Human RNA-binding protein 12 (RBM12) is the target, and the binder is an antibody Fv. The site is a patch of β-strands and adjoining loops where aromatic side chains lie among basic and amide groups.

Target sequence: FCVYLKGLPFEAENKHVIDFFKKLDIVEDSIYIAYGPNGKATGEGFVEFRNEADYKAALCRHKQYMGNRFIQVHPITK

Starting Fv: VH: QVQLVQSGAEVKKPGASVKVSCKASGYTFTSYYMNWVRQAPRQGLEWMGMIQPSEDETRYAQKFKDRVTMTRDTSTSTVYMELSSLRSEDTAVYYCARSGWDTGDYYFDYWGQGTLVTVSS VL: DIVMTQTPLSLSVTPGQPASISCRSSESLLFLDGETYFYWYLHKPGQPPQLLIYLGSNRASGVPDRFSGSGSGTDFTLKISRVEAEDVGVYYCMQDIRLPYTFGGGTKVEIK

The site comprises Lys6, Gly7 and much of the stretch from Lys63 to Gln72. Target residues carry no prefix; binder residues are marked H: (heavy) or L: (light) and numbered sequentially along each chain. All structures and binding outcomes here come from computation, not experiment. Each mutant is compared with the template, the best design so far.

## Mutant 1: H:M50L

H:Met50, in CDR-H2, rests against Tyr65. Introducing H:M50L lowers the predicted affinity, and methionine stays. The mutant cannot be placed reliably on the target, but branched leucine may fit the ring less well than flexible methionine.

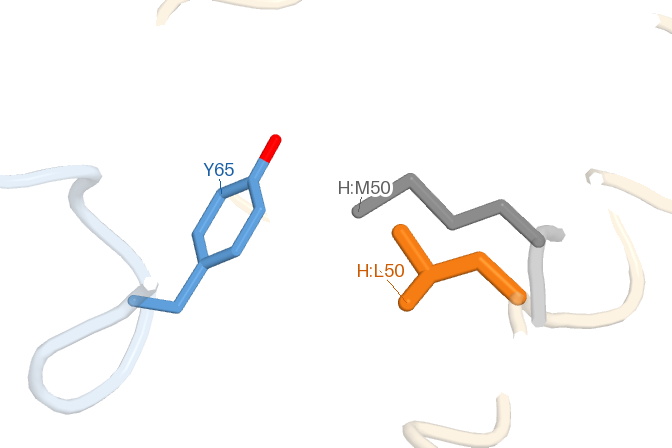
H:M50L beside Tyr65, with the old side chain gray, the new one orange and the target blue. In every panel, a dashed line is a polar contact in that particular model; the discussion ignores those that don't recur across predictions.

## Mutant 2: L:D96L

L:Asp96, in CDR-L3, only grazes Phe70. In the model, L:D96L seems to hurt binding, and it is set aside. No dependable structure emerges; exchanging the charge for a hydrophobic group is apparently not enough.

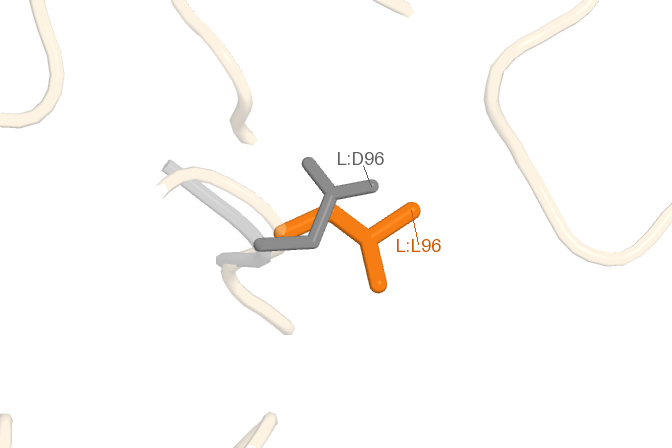
L:D96L, with no target residue close enough to draw.

## Mutant 3: L:D96T

The same aspartate at the edge of Phe70 now becomes threonine. Introduced into this binder, L:D96T is a predicted setback, and the template stands. The binding geometry is again uncertain. Threonine is polar, but its β-branch may be awkward in this loop.

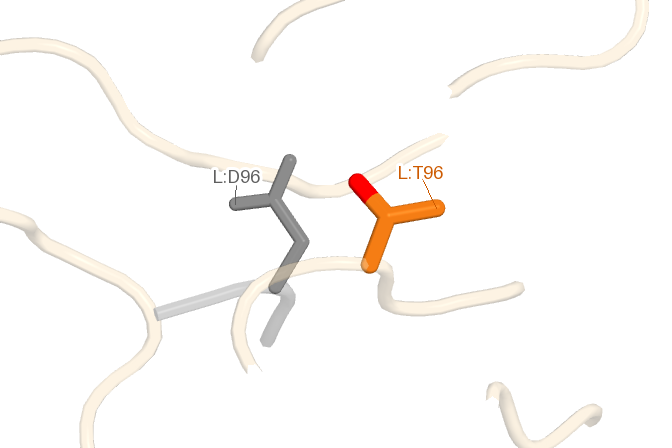
L:D96T, with no target residue in range.

## Mutant 4: L:D96S

Serine is next to replace L:Asp96, with its marginal contact to Phe70. Introducing L:D96S raises the predicted affinity, and this mutant becomes the template.

Serine itself only brushes Tyr65 and Phe70, but the Fv shifts on the target. H:Trp101 gains hydrogen bonds to Gln64, and the H:Gly104 backbone bonds to Lys63. In exchange, L:Phe31 leaves Gly7, L:Leu32 leaves Gly43, and L:Asp33 loses its hydrogen bond to Gln72. Since leucine and threonine also remove the charge, serine's small size is probably what permits the new seating.

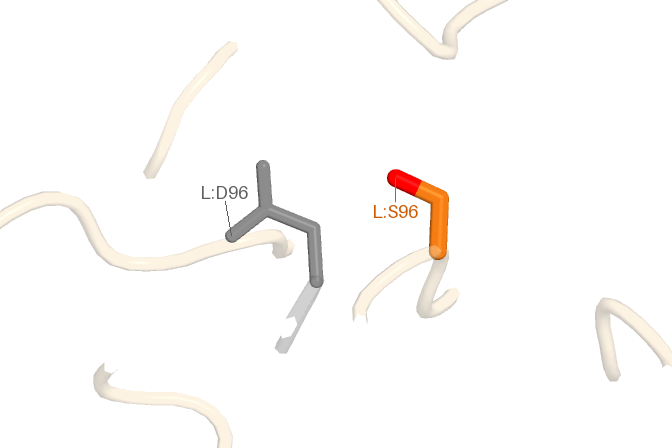
L:D96S, with no target residue near enough to show.

## Mutant 5: L:F31I

L:Phe31, in CDR-L1, lies against Phe70 and Gln72. By computation, L:F31I appears to weaken binding, so the ring is retained. The new contacts cannot be assigned with confidence, though isoleucine plausibly lacks the flat face that suits Phe70.

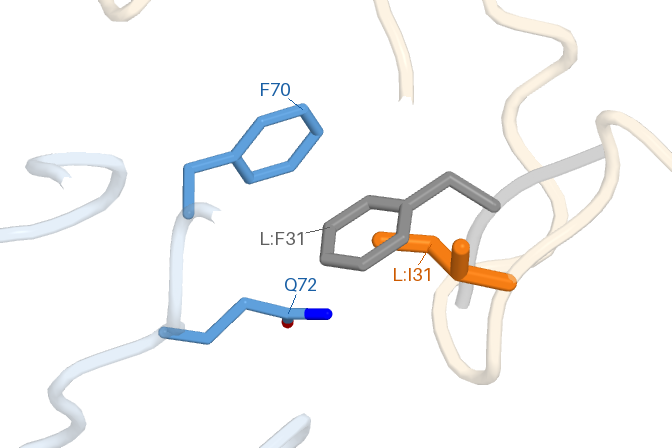
L:F31I with Phe70 and Gln72.

## Mutant 6: H:W101N

H:Trp101, in CDR-H3, presses against Gln64 and hydrogen-bonds to it through both backbone and side chain. In this binder, H:W101N is a large predicted setback and is dropped. The model finds no reliable arrangement. Asparagine can also form hydrogen bonds, which suggests that the indole's reach and broad surface are what matter.

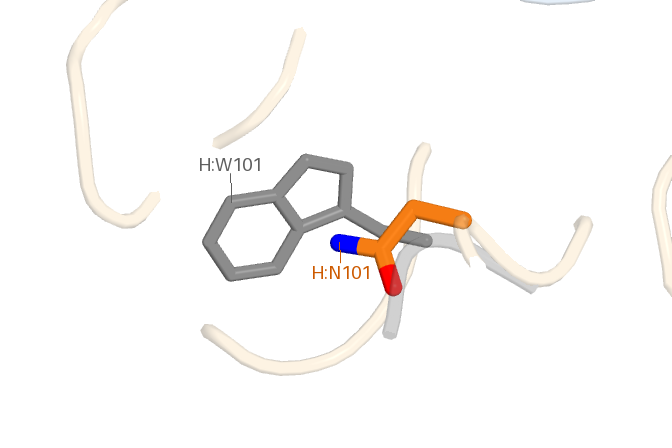
H:W101N, with the old binder laid onto the new pose and no target residue close enough to draw.

## Mutant 7: L:I97D and L:L99T

In CDR-L3, L:Ile97 skims Phe70, while L:Leu99 packs against Tyr65 and Asn68 and shares a backbone hydrogen bond with the latter. Introducing L:I97D and L:L99T together sharply lowers the predicted affinity, and neither is kept. The complex is too uncertain to interpret. Lost hydrophobic packing is a plausible cause, but the pair does not reveal each mutation's share.

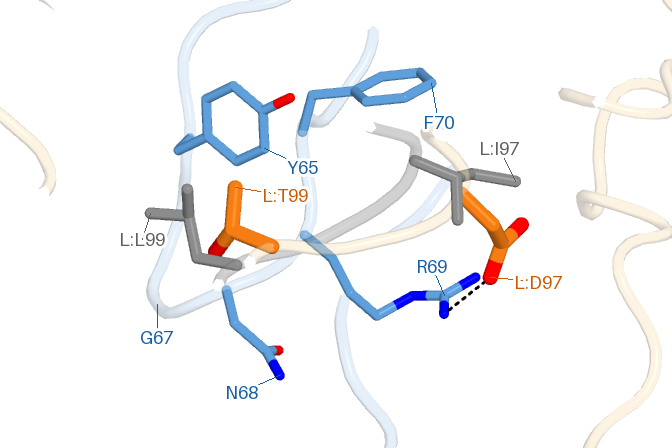
L:I97D and L:L99T with Tyr65, Gly67, Asn68, Arg69 and Phe70.

## Mutant 8: L:F31Y and L:L32T

L:Phe31 contacts Phe70 and Gln72, and its neighbor L:Leu32 leans on Lys6. In the model, L:F31Y with L:L32T seems to help binding greatly, and both enter the template.

L:Tyr31 preserves the ring's contacts, reaches Gly7 and hydrogen-bonds to the Phe70 backbone. L:Thr32 hydrogen-bonds to Gln72 and, through its backbone, to Lys6. The gain probably comes from satisfying polar groups while retaining aromatic packing, although neither mutation can be credited alone.

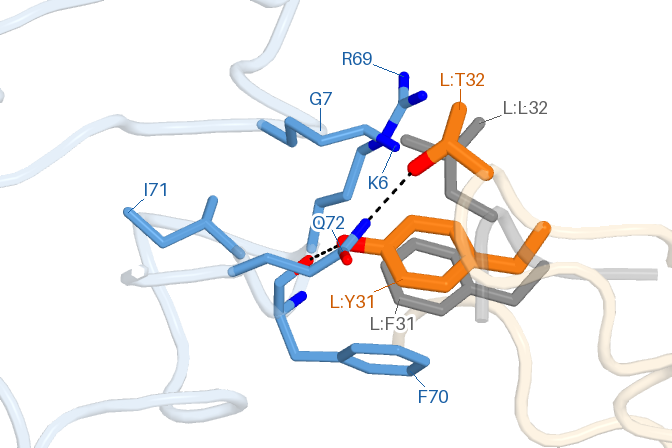
L:F31Y and L:L32T with Lys6, Gly7, Arg69, Phe70, Ile71 and Gln72.

## Mutant 9: L:L99K

L:Leu99 still lies against Tyr65 and pairs with Asn68. Introduced into this template, L:L99K is a major setback for predicted binding, and leucine remains.

Lysine keeps the packing and the backbone bond, and L:Asp33 gains a salt bridge to Lys63. The new side chain also hydrogen-bonds to the Gly67 backbone, while H:Arg59 loses its bond there. These contacts do not explain so large a loss; the cost may lie in partly burying a charge on an already basic site.

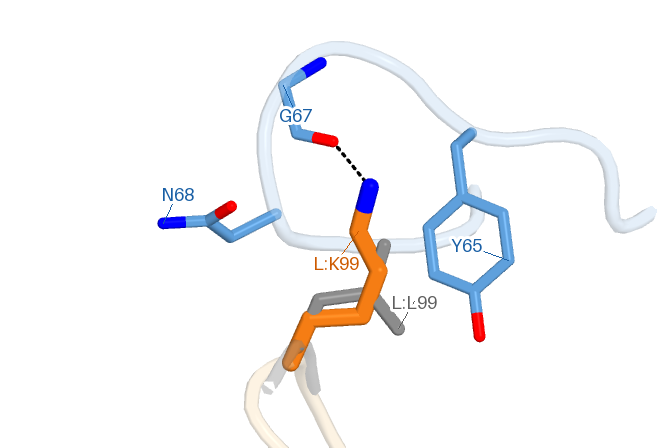
L:L99K with Tyr65, Gly67 and Asn68.

## Mutant 10: H:R59L

H:Arg59, in CDR-H2, lies along Tyr65 and hydrogen-bonds to the backbone of Tyr65 and Gly67. Introducing H:R59L leaves the predicted affinity about the same, and the template is unchanged.

Leucine keeps the packing without the hydrogen bonds. Elsewhere, H:Glu55 gains a salt bridge to Lys23, L:Tyr31 leaves Gly7, and L:Thr32 loses its backbone bond to Lys6. The changes may cancel, or the arginine's bonds may contribute little.

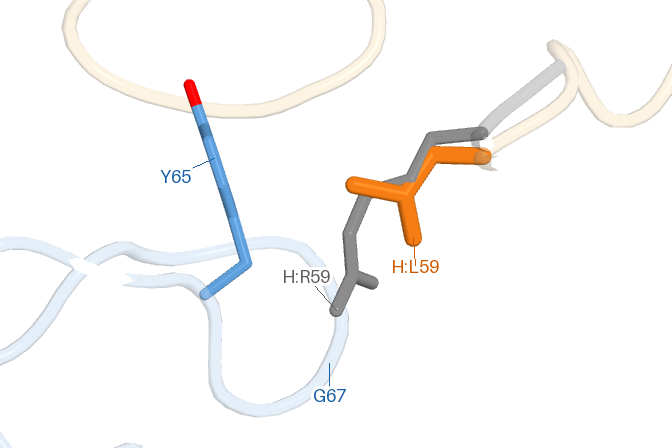
H:R59L with Tyr65 and Gly67.

## Mutant 11: L:R98E

L:Arg98, in CDR-L3, makes only glancing contact with Asn68. By computation, L:R98E appears to strengthen binding, and it joins the template.

Glutamate settles against Arg69 and forms a salt bridge with it, while L:Thr32 adds packing against Lys6. Reversing the charge likely turns a repulsion between arginines into an attraction.

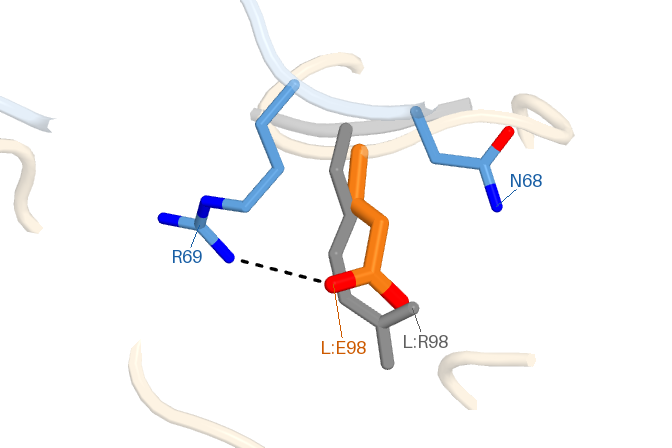
L:R98E with Asn68 and Arg69.

## Mutant 12: L:I97D

In the current template, L:Ile97 rests on Arg69. Introduced on its own, L:I97D is a predicted setback and is not retained.

Aspartate scarcely reaches Arg69 or Phe70 and forms no salt bridge. L:Glu98 loses its packing against Arg69, and L:Thr32 loses its hold on Lys6, although H:Arg59 and L:Tyr101 gain contacts with Tyr65. This position seems to need nonpolar surface against Arg69 more than another negative charge.

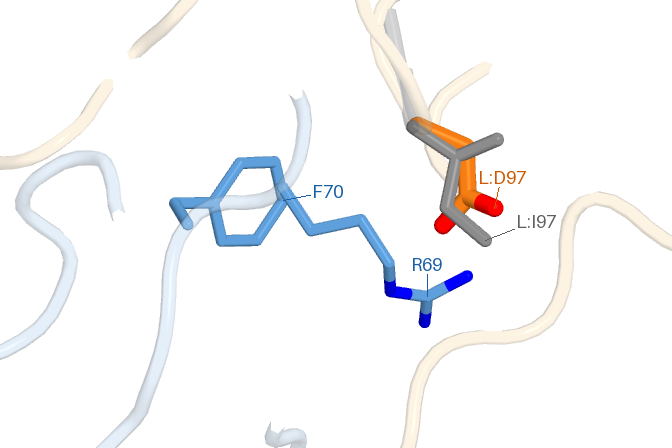
L:I97D with Arg69 and Phe70.

## Mutant 13: L:T32Y

L:Thr32 hydrogen-bonds to Gln72 and holds Lys6 by packing and a backbone bond. Introducing L:T32Y lowers the predicted affinity, so threonine stays.

Tyrosine trades those contacts for packing against Gly7. H:Trp101 loses its hydrogen bonds to Gln64 and L:Glu98 its packing against Arg69, while H:Arg59 bonds to the Tyr65 backbone and L:Asp33 pairs with Lys63. The bulky ring probably disturbs the fit well beyond its own loop.

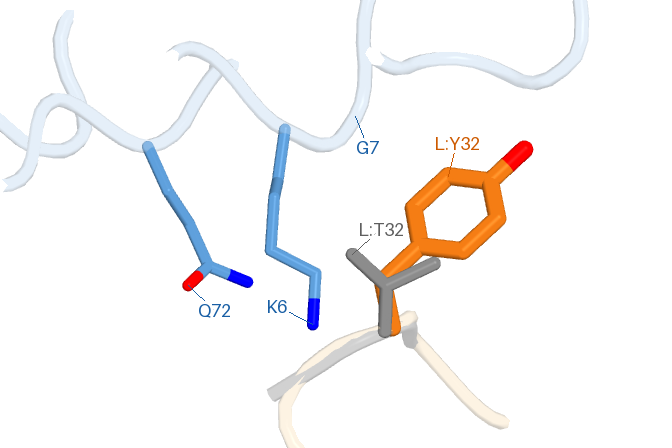
L:T32Y with Lys6, Gly7 and Gln72.

## Mutant 14: L:I97Q

Here glutamine replaces L:Ile97, which sits against Arg69. In the model, L:I97Q seems to hurt binding, and isoleucine is kept.

Glutamine only skirts Asn68, Arg69 and Phe70. Packing is also lost between L:Thr32 and Lys6 and between L:Glu98 and Arg69. Since a neutral amide and an acid both fall short, the missing hydrophobic contact is a likelier cause than charge alone.

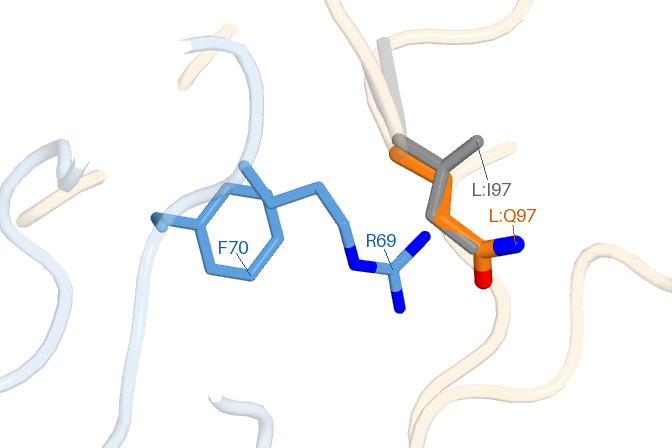
L:I97Q with Arg69 and Phe70.

## What the site asks of a binder

The best design of the series is mutant 11, carrying L:F31Y, L:L32T, L:D96S and L:R98E. It is predicted to bind far better than the starting Fv, and its interface is modelled with confidence.

Final Fv: VH: QVQLVQSGAEVKKPGASVKVSCKASGYTFTSYYMNWVRQAPRQGLEWMGMIQPSEDETRYAQKFKDRVTMTRDTSTSTVYMELSSLRSEDTAVYYCARSGWDTGDYYFDYWGQGTLVTVSS VL: DIVMTQTPLSLSVTPGQPASISCRSSESLLYTDGETYFYWYLHKPGQPPQLLIYLGSNRASGVPDRFSGSGSGTDFTLKISRVEAEDVGVYYCMQSIELPYTFGGGTKVEIK

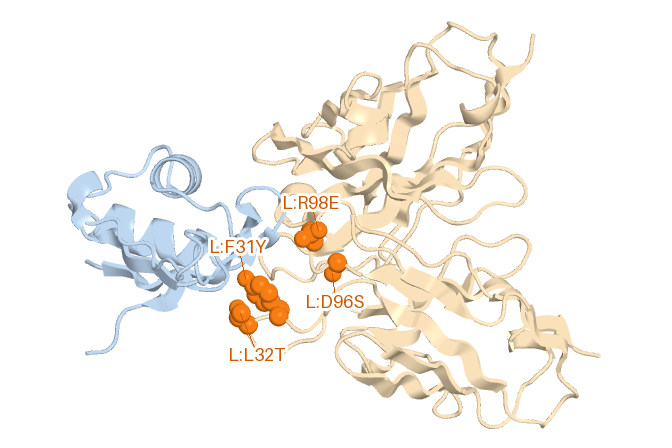
The whole final complex, with the target pale blue, the binder pale orange and the side chains that differ from the start as orange spheres.

The predictions favor aromatic and nonpolar cover for the target's rings. H:Tyr33, H:Met50, H:Tyr106 and L:Leu99 surround Tyr65, with L:Tyr101 adding a hydrogen bond, while L:Tyr31, L:Tyr37 and H:Tyr106 meet Phe70. Beside Tyr65, H:59 accepts either arginine or leucine.

Around this core, they favor tryptophan at H:101 against Gln64, and tyrosine at L:31 paired with compact, polar threonine at L:32 to bond with Phe70, Lys6 and Gln72. Arg69 is best served by a hydrophobic residue at L:97 and an acid at L:98, and L:96 does best as a small serine.

The predictions argue against leucine at H:50, branched side chains at L:96, loss of the ring at L:31 or H:101, a bulky ring at L:32, polar replacements at L:97 and a positive charge at L:98 or L:99.